Scientist: The target is an Imm45 family immunity protein from Paracidovorax: MTEKINLANHQENLERGCILRCESNVDNQVDAVDLMIIELNINKEREYALLIITGYKAGLIYTILPKESFPSTEEGHVIDIEWLRSNWNKWGYLGFAEKDVYVIKNA

The starting design is an antibody Fv: VH: QVQLVQSGAEVKKPGASVKVSCKASGYISSNYYINWVRQAPRQGLEWMGMINPSNGSARYAQKFKDRVTMTRDTSTSTVYMELSSLRSEDTAVYYCARTHNDYFYFAGWYWGQGTLVTVSS VL: DIVMTQTPLSLSVTPGQPASISCRSSESLELEYRPTNLYWYLHKPGQPPQLLIYLVSNRESGVPDRFSGSGSGTDFTLKISRVEAEDVGVYYCMQATQHPLTFGGGTKVEIK

Computed backbone of the complex, before any changes:
Amino acid sequence: MTEKINLANHQENLERGCILRCESNVDNQVDAVDLMIIELNINKEREYALLIITGYKAGLIYTILPKESFPSTEEGHVIDIEWLRSNWNKWGYLGFAEKDVYVIKNA
Amino acid sequence: QVQLVQSGAEVKKPGASVKVSCKASGYISSNYYINWVRQAPRQGLEWMGMINPSNGSARYAQKFKDRVTMTRDTSTSTVYMELSSLRSEDTAVYYCARTHNDYFYFAGWYWGQGTLVTVSS
Amino acid sequence: DIVMTQTPLSLSVTPGQPASISCRSSESLELEYRPTNLYWYLHKPGQPPQLLIYLVSNRESGVPDRFSGSGSGTDFTLKISRVEAEDVGVYYCMQATQHPLTFGGGTKVEIK
Repeated sequence: MTEKINLANHQENLERGCILRCESNVDNQVDAVDLMIIELNINKEREYALLIITGYKAGLIYTILPKESFPSTEEGHVIDIEWLRSNWNKWGYLGFAEKDVYVIKNA
Repeated sequence: QVQLVQSGAEVKKPGASVKVSCKASGYISSNYYINWVRQAPRQGLEWMGMINPSNGSARYAQKFKDRVTMTRDTSTSTVYMELSSLRSEDTAVYYCARTHNDYFYFAGWYWGQGTLVTVSS
Repeated sequence: DIVMTQTPLSLSVTPGQPASISCRSSESLELEYRPTNLYWYLHKPGQPPQLLIYLVSNRESGVPDRFSGSGSGTDFTLKISRVEAEDVGVYYCMQATQHPLTFGGGTKVEIK
């Protein structure tokens, strides 16, 4: 059973591989944009990105998150949840407010 | 093609509320939001916020956050923008707008015809 | 909020002459792996705004090729190679890089 927690209320930092599900329901059809947190090693530097995994844009990188998105002093593979909420208005999928975005742990 | 039809002009007194409707016809399923934009006389265009008609989720510009409410009625394919505590500076034409394809991301819009709201004593 | 600054505020043009409208954003509109969400609208009295240019430089269907958009970073330009009477109105740039969505102050184009 996949745990589904609203981004606005999610308390834990997000691990790579987590899915941000931006949900939309139209006439009993679920229409969702799923973004997976992925790790990149471009230019030999660790970076995280949001990868689109649904719809005709599946497989495209939506955005690369800035270095502030993850703790600089931790070796964990996590995105700072407080940063993500505070910066959703720029770095998130702008068609969806934070309360309509759900965290799905481990696809 | 998609058409957006708005409710008719309204005259309100200061302190009242106004609720403007926007009905989509010819809808084609895609990810989309209905945006609300206004223009006061001799002023520019001002984005007020948006609503996702499928779930009713809304995001408001900070300037309007305490006075605006956006809702929807899925049975009629209609969204509403309600602005409360009206002032004379809220006199404006209010537009709803939406994108017709995903290529525009969030802002390549087609617009409704506009709704004039006049706030006067 | 990203502030969009347009210049000039008004422009009086002899028919057939070129016109150029500048739009400057307070922050870069360019984010890696995202299209640059800069749009141009024409607003004629009594009509809803009409999309002219999307994503900096792409003409919307039905828009004459005398309209062109360009720019990057914080600096963007709409050019009209030969102004015609039907081009009269107020031109707005808009950014959709982040919320709130914001418009430039508008540039009124008139025929001299």

How does it sit on the target?

Colleague: Both chains take part, each numbered here sequentially rather than by an antibody scheme. Heavy-chain Tyr33, Met50 and Phe106 rest against the target loop around Leu94 and Gly95, while CDR-H2 reaches target Ser24 and Asp100. Light-chain CDR-L1 spans target Ile61 to Ile64 and the loop residues Lys90 and Trp91. All the structures and binding effects here are computed, and none has been tested experimentally.

Scientist: What does heavy-chain R59H do?

Colleague: It is predicted to boost binding, and this mutant becomes the incumbent, the design that further mutations build on. In CDR-H2, Arg59 lies against target Asn89 and forms a salt bridge with Glu98, whereas histidine only grazes target Ala97. The pose shifts, and heavy-chain Asn55 trades its hydrogen bond to target Asp100 for contact with Ser24 and Phe96. These contacts don't readily explain the gain.

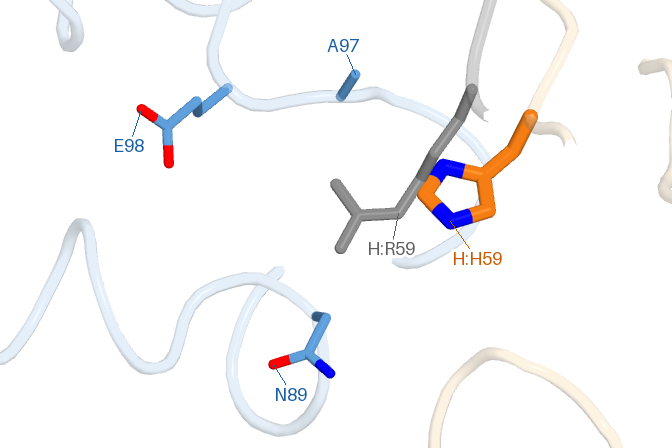
Heavy-chain R59H is shown with the old side chain in gray, the new in orange, and target Asn89, Ala97 and Glu98 in blue. Throughout, dashed lines are the polar contacts of just the one model drawn; the description keeps to bonds found in a majority of the models.

Scientist: And heavy-chain F104W with light-chain R34S?

Colleague: That mutant ranks far lower and has no reliable pose. In the incumbent, Phe104 of CDR-H3 nestles against target Ile52, Lys57 and Tyr62, while light-chain Arg34 touches target Thr63 and hydrogen-bonds to the Lys90 backbone. Tryptophan may be too large, or serine too short, but their effects can't be separated.

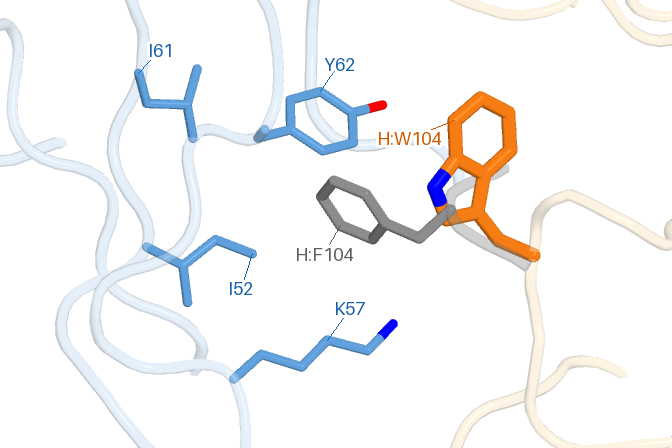
Heavy-chain F104W is overlaid on the earlier pose beside target Ile52, Lys57, Ile61 and Tyr62.

Scientist: How does heavy-chain S57R fare?

Colleague: It brings a large predicted loss. Ser57 of CDR-H2 only brushes target Gly95, Phe96 and Asp100, yet with arginine the binder can't be placed with confidence. Little contact is there to lose, so the broad guanidinium group may simply fit poorly.

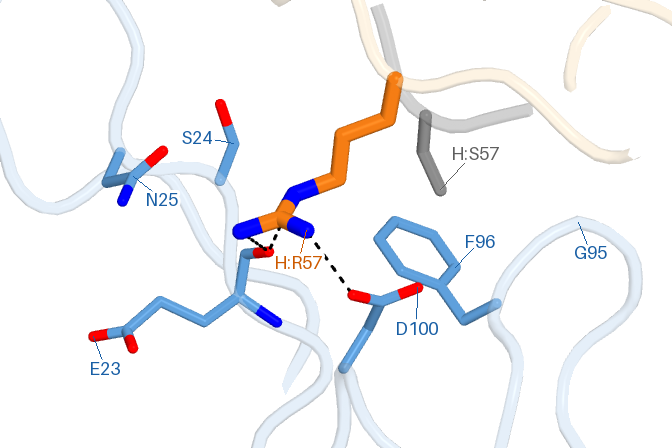
Heavy-chain S57R appears with target residues including Gly95, Phe96 and Asp100.

Scientist: What about heavy-chain H100G?

Colleague: It ranks about level, so the incumbent stays. Neither histidine nor glycine keeps steady contact with the target from this CDR-H3 position, and only packing details change elsewhere.

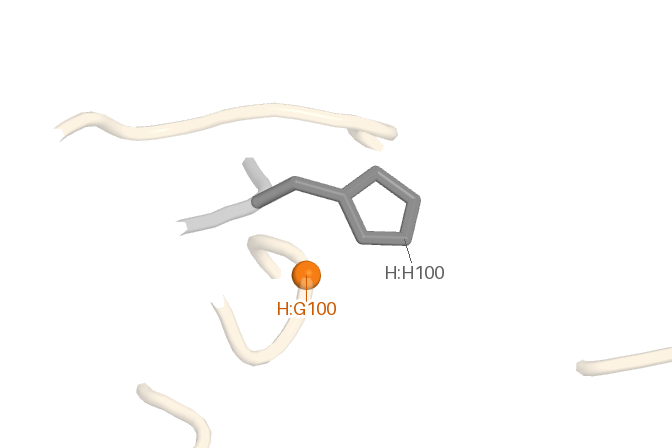
Heavy-chain H100G is shown with no target residue near enough to draw.

Scientist: And light-chain L31W?

Colleague: It is predicted to diminish binding sharply. Leu31 of CDR-L1 sits against target Lys90 and Trp91, and the mutant yields no trustworthy pose. A space that suits leucine probably can't take a large, rigid indole.

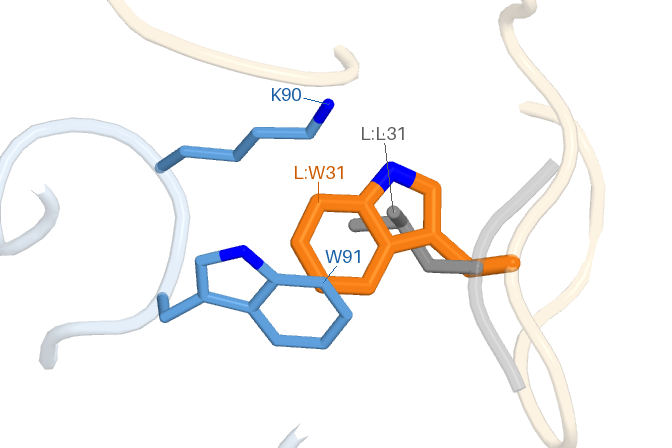
Light-chain L31W is overlaid on the earlier pose next to target Lys90 and Trp91.

Scientist: What happens with heavy-chain Y103G?

Colleague: There is a large predicted gain, making this the new incumbent. Tyr103 of CDR-H3 hardly reaches target Tyr62, but glycine hydrogen-bonds to it through the backbone. The pose shifts, and hydrogen bonds form from heavy-chain Tyr33 and Asn101 to the backbone of target Gly95 and Leu94, respectively, and from heavy-chain Ser57 to target Lys99. Shedding the ring and gaining glycine's flexibility plausibly lets the loop settle closer.

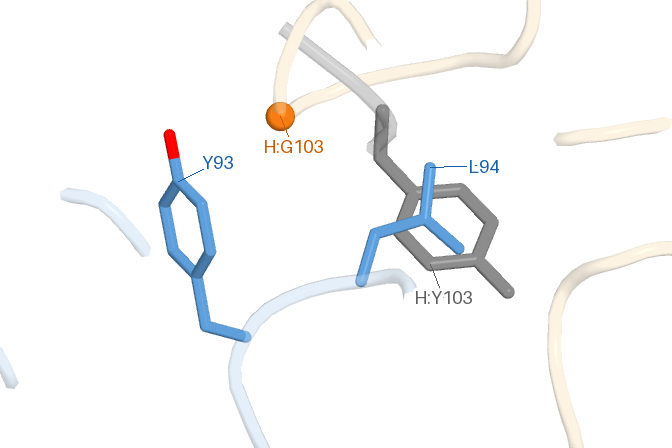
Heavy-chain Y103G is shown near target Tyr93 and Leu94, with the old binder overlaid on the new pose.

Scientist: What of heavy-chain N31R with light-chain Y33G?

Colleague: The pair ranks higher, and both mutations are carried forward. In CDR-H1, Asn31 has no lasting contact, whereas arginine hydrogen-bonds to target Ser24 and forms a salt bridge with target Asp31. Light-chain Tyr33 gives up its packing against target Ile61 and Ile64, leaving glycine to skim that stretch, and neighboring light-chain Arg34 gains a hydrogen bond to the target Gly92 backbone. The new charge pair, a freer CDR-L1, or both could be responsible.

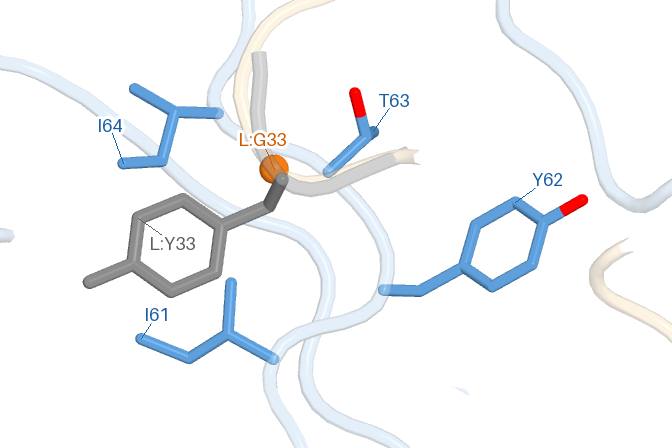
Light-chain Y33G is shown beside target Ile61, Tyr62, Thr63 and Ile64.

Scientist: How about light-chain Q98Y?

Colleague: That is a predicted loss. Gln98 of CDR-L3 lies against target Asn89 and Lys90. Tyrosine keeps the Lys90 contact and adds a hydrogen bond there, but leaves Asn89, and light-chain Thr97 loses touch with target Lys90. The added bond may not repay the disturbed packing.

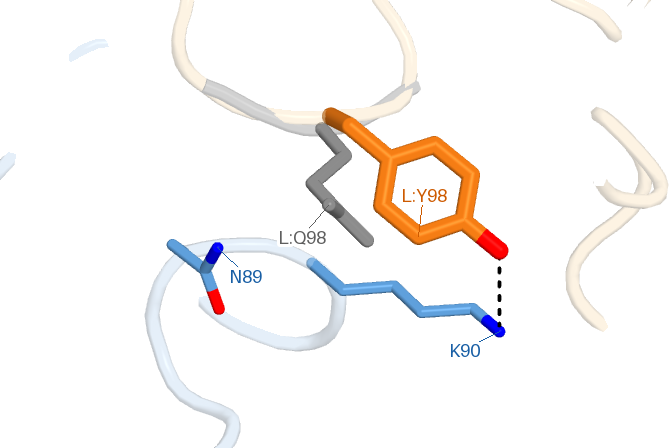
Light-chain Q98Y appears with target Asn89 and Lys90.

Scientist: And heavy-chain Y33N/F104L?

Colleague: Together they are predicted to diminish binding greatly. Heavy-chain Tyr33 covers target Gly95 and hydrogen-bonds to its backbone, while asparagine scarcely reaches it. Leucine at 104 retains target Lys57 and Tyr62 but loses Ile52. Hydrogen bonds also rearrange elsewhere, and this mutant alone can't tell us which missing ring matters.

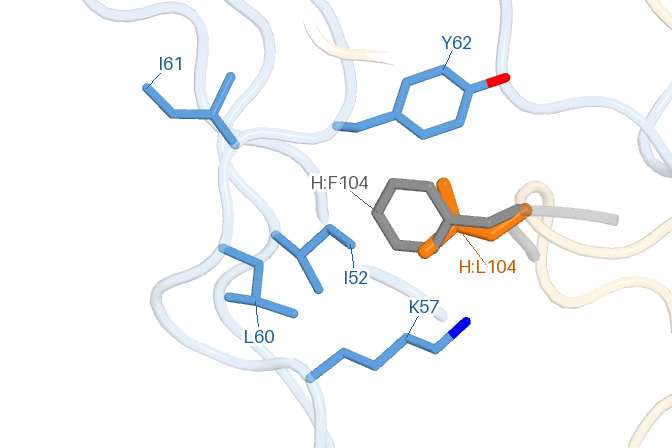
Heavy-chain F104L is shown among target Ile52, Lys57, Leu60, Ile61 and Tyr62.

Scientist: What does heavy-chain R31N/N101L do?

Colleague: It ranks far below the incumbent. Asparagine at 31 still hydrogen-bonds to target Ser24 but can't form the salt bridge with Asp31. Leucine at 101 rests on target Tyr93 and Leu94, replacing asparagine's hydrogen bond to the Leu94 backbone. Heavy-chain Gly103 and light-chain Arg34 lose hydrogen bonds too. Nonpolar contact seems a poor exchange for this polar network, though neither mutation can be singled out.

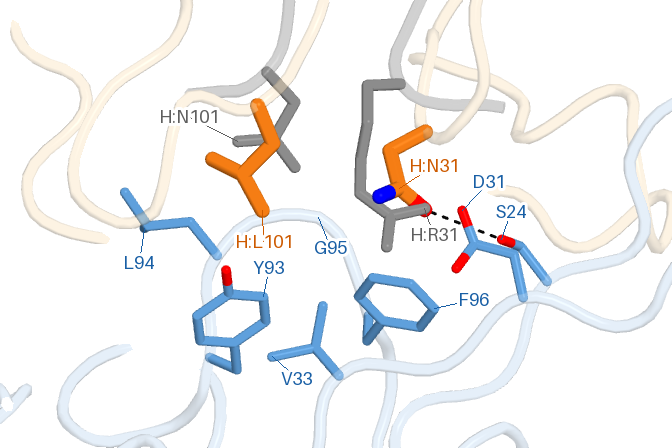
Heavy-chain R31N/N101L appears with target residues including Ser24, Asp31, Tyr93 and Leu94.

Scientist: And heavy-chain G103Y with light-chain E32L?

Colleague: The predicted loss is large, and no dependable pose emerges. In the incumbent, Gly103 bonds to target Tyr62. Light-chain Glu32 leans on target Ile64 and uses its backbone to bond with Thr63 and Ile64, although it sits near the like charge of target Glu47. Restoring tyrosine undoes an earlier gain and could account for the result, so the value of removing that charge stays unknown.

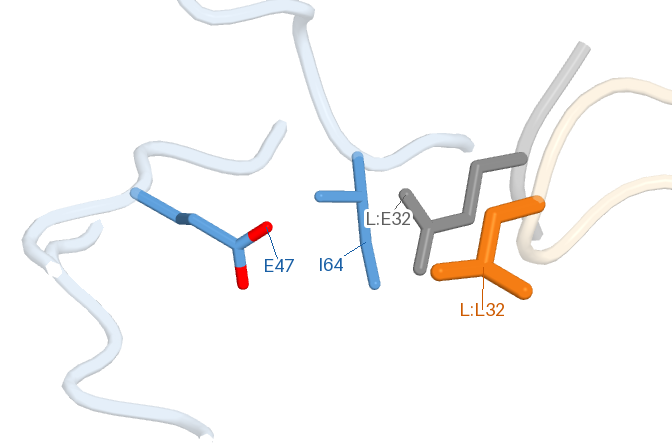
Light-chain E32L is shown with target Glu47 and Ile64.

Scientist: What about heavy-chain S57K?

Colleague: Predicted binding is essentially unchanged, and serine stays. Its hydrogen bonds to target Lys99 and Asp100 give way to packing and a salt bridge with Asp100, apparently an even trade. Positive charge alone therefore seems unlikely to explain S57R, although that mutation was made in an earlier incumbent with a different pose.

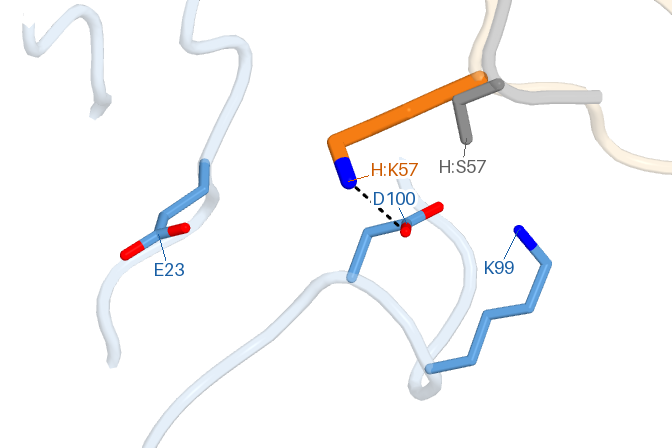
Heavy-chain S57K appears beside target Glu23, Lys99 and Asp100.

Scientist: How does heavy-chain F104L do by itself?

Colleague: It ranks far lower. Phenylalanine spans target Ile52, Lys57 and Tyr62, but here leucine holds only Tyr62. Heavy-chain Tyr33 and Gly103 and light-chain Arg34 also lose hydrogen bonds, suggesting that the flat ring helps seat the wider interface. Since F104L suffices for a large predicted loss, the cost of Y33N in the earlier pair remains open.

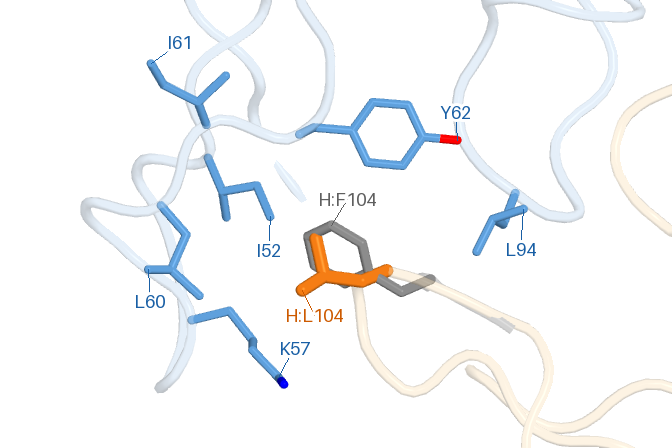
Heavy-chain F104L is shown with target residues including Ile52, Lys57, Tyr62 and Leu94.

Scientist: And heavy-chain F104N?

Colleague: This too is predicted to diminish binding steeply. Asparagine keeps only target Tyr62, and heavy-chain Tyr33 and Gly103 again lose their hydrogen bonds. New bonds elsewhere, such as heavy-chain Asp102 to target Tyr56, don't appear to compensate. A small polar amide presumably can't cover the nonpolar surface offered by target Ile52 and the stem of Lys57.

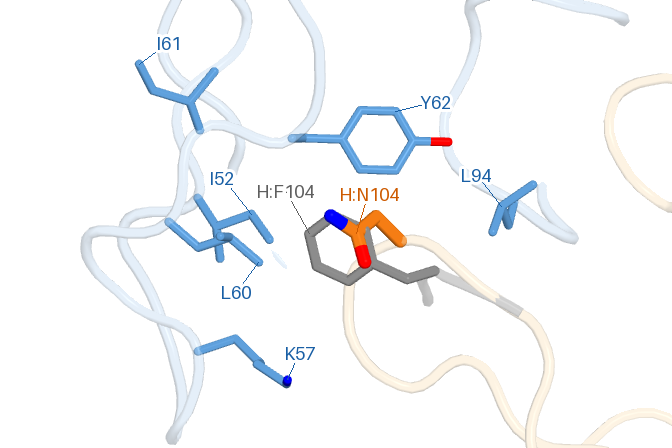
Heavy-chain F104N appears among target residues including Ile52, Lys57 and Tyr62.

Scientist: What happens with light-chain R34I?

Colleague: A large predicted loss follows, with the binder's placement left uncertain. Arg34 now lies along target Tyr62 and Thr63, hydrogen-bonding to Tyr62 and to the backbone of Lys90, Trp91 and Gly92. Arginine is well suited to reaching backbone carbonyls and donating to them, and isoleucine's shorter, nonpolar side chain probably can't stand in.

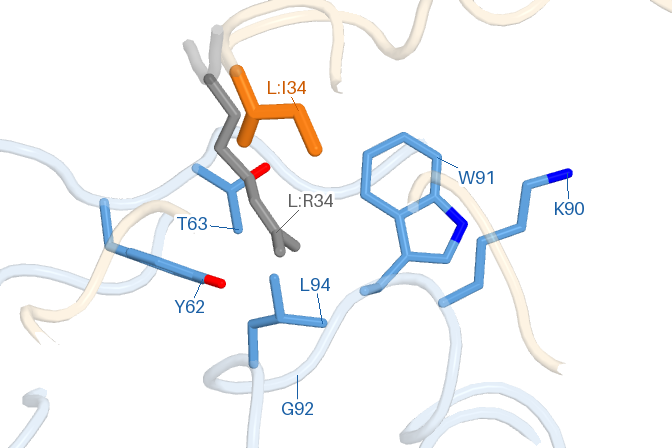
Light-chain R34I is shown with target Tyr62, Thr63, Lys90, Trp91, Gly92 and Leu94.

Scientist: How about heavy-chain S54W/N55L?

Colleague: That mutant ranks lower. In CDR-H2, Ser54 lightly touches target Val26, and Asn55 grazes target Ser24 and Asn25. Tryptophan and leucine press more fully against Val26 and Ser24, respectively, while light-chain Gln98 loses contact with target Asn89. Hydrophobic bulk may be unsuited to this fairly polar patch, but the contacts give no clear cause.

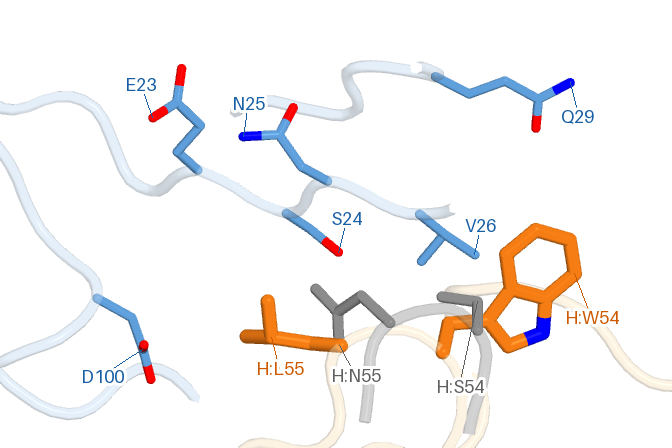
Heavy-chain S54W/N55L appears with target residues including Ser24, Asn25 and Val26.

Scientist: And light-chain R34D?

Colleague: It is predicted to diminish binding severely, and no convincing pose forms. Aspartate is short and negative, so it can't donate arginine's hydrogen bonds to the target backbone from Lys90 to Gly92. Taken with isoleucine, and less directly the paired serine mutation, this suggests that the position needs both reach and donor groups.

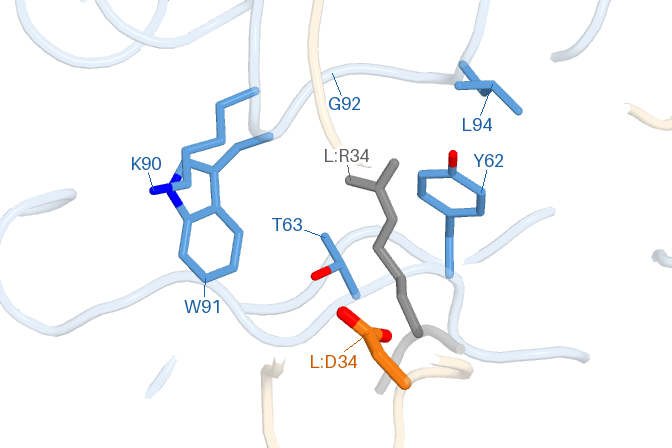
Light-chain R34D is overlaid on the earlier pose near target Tyr62, Thr63, Lys90, Trp91 and Gly92.

Scientist: Which design ranks highest overall?

Colleague: The one carrying heavy-chain N31R/R59H/Y103G and light-chain Y33G. It ranks far higher than the start, and its interface is predicted with confidence. Its sequence is: VH: QVQLVQSGAEVKKPGASVKVSCKASGYISSRYYINWVRQAPRQGLEWMGMINPSNGSAHYAQKFKDRVTMTRDTSTSTVYMELSSLRSEDTAVYYCARTHNDGFYFAGWYWGQGTLVTVSS VL: DIVMTQTPLSLSVTPGQPASISCRSSESLELEGRPTNLYWYLHKPGQPPQLLIYLVSNRESGVPDRFSGSGSGTDFTLKISRVEAEDVGVYYCMQATQHPLTFGGGTKVEIK

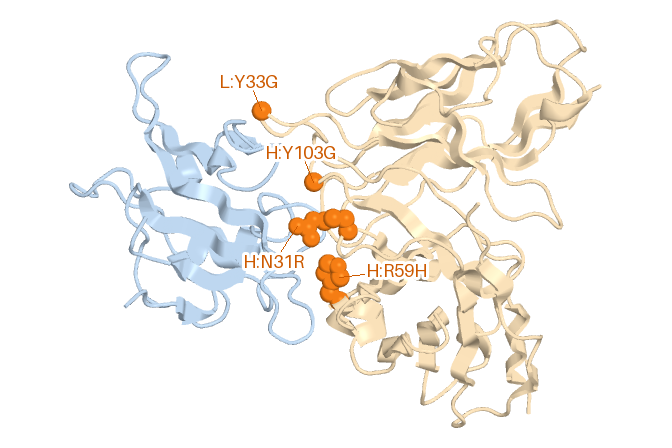
The whole final complex shows the target in pale blue and the binder in pale orange, with side chains that differ from the start as orange spheres.

Scientist: What does this target want from a binder?

Colleague: The predictions most clearly favor phenylalanine at heavy-chain 104, spread across target Ile52, Lys57 and Tyr62, and arginine at light-chain 34, bonding to the target backbone from Lys90 to Gly92. They also favor glycine at heavy-chain 103, whose backbone meets target Tyr62, a moderately sized hydrophobic residue like leucine at light-chain 31, and histidine over arginine at heavy-chain 59.

Support is less direct for heavy-chain Arg31 opposite target Asp31, heavy-chain Tyr33 and Asn101 along the backbone of target Gly95 and Leu94, and light-chain Gly33, because each changes only alongside another mutation. Heavy-chain 100 tolerates glycine, and heavy-chain 57 accepts serine or lysine.

The predictions argue against smaller side chains at heavy-chain 104, nonpolar or acidic ones at light-chain 34, and arginine at heavy-chain 57. They also discourage large aromatics at light-chain 31 and 98, and hydrophobic bulk at heavy-chain 54 and 55 together. Overall, they favor a well-fitted aromatic ring surrounded by loops that lie close enough to hydrogen-bond with the target's backbone.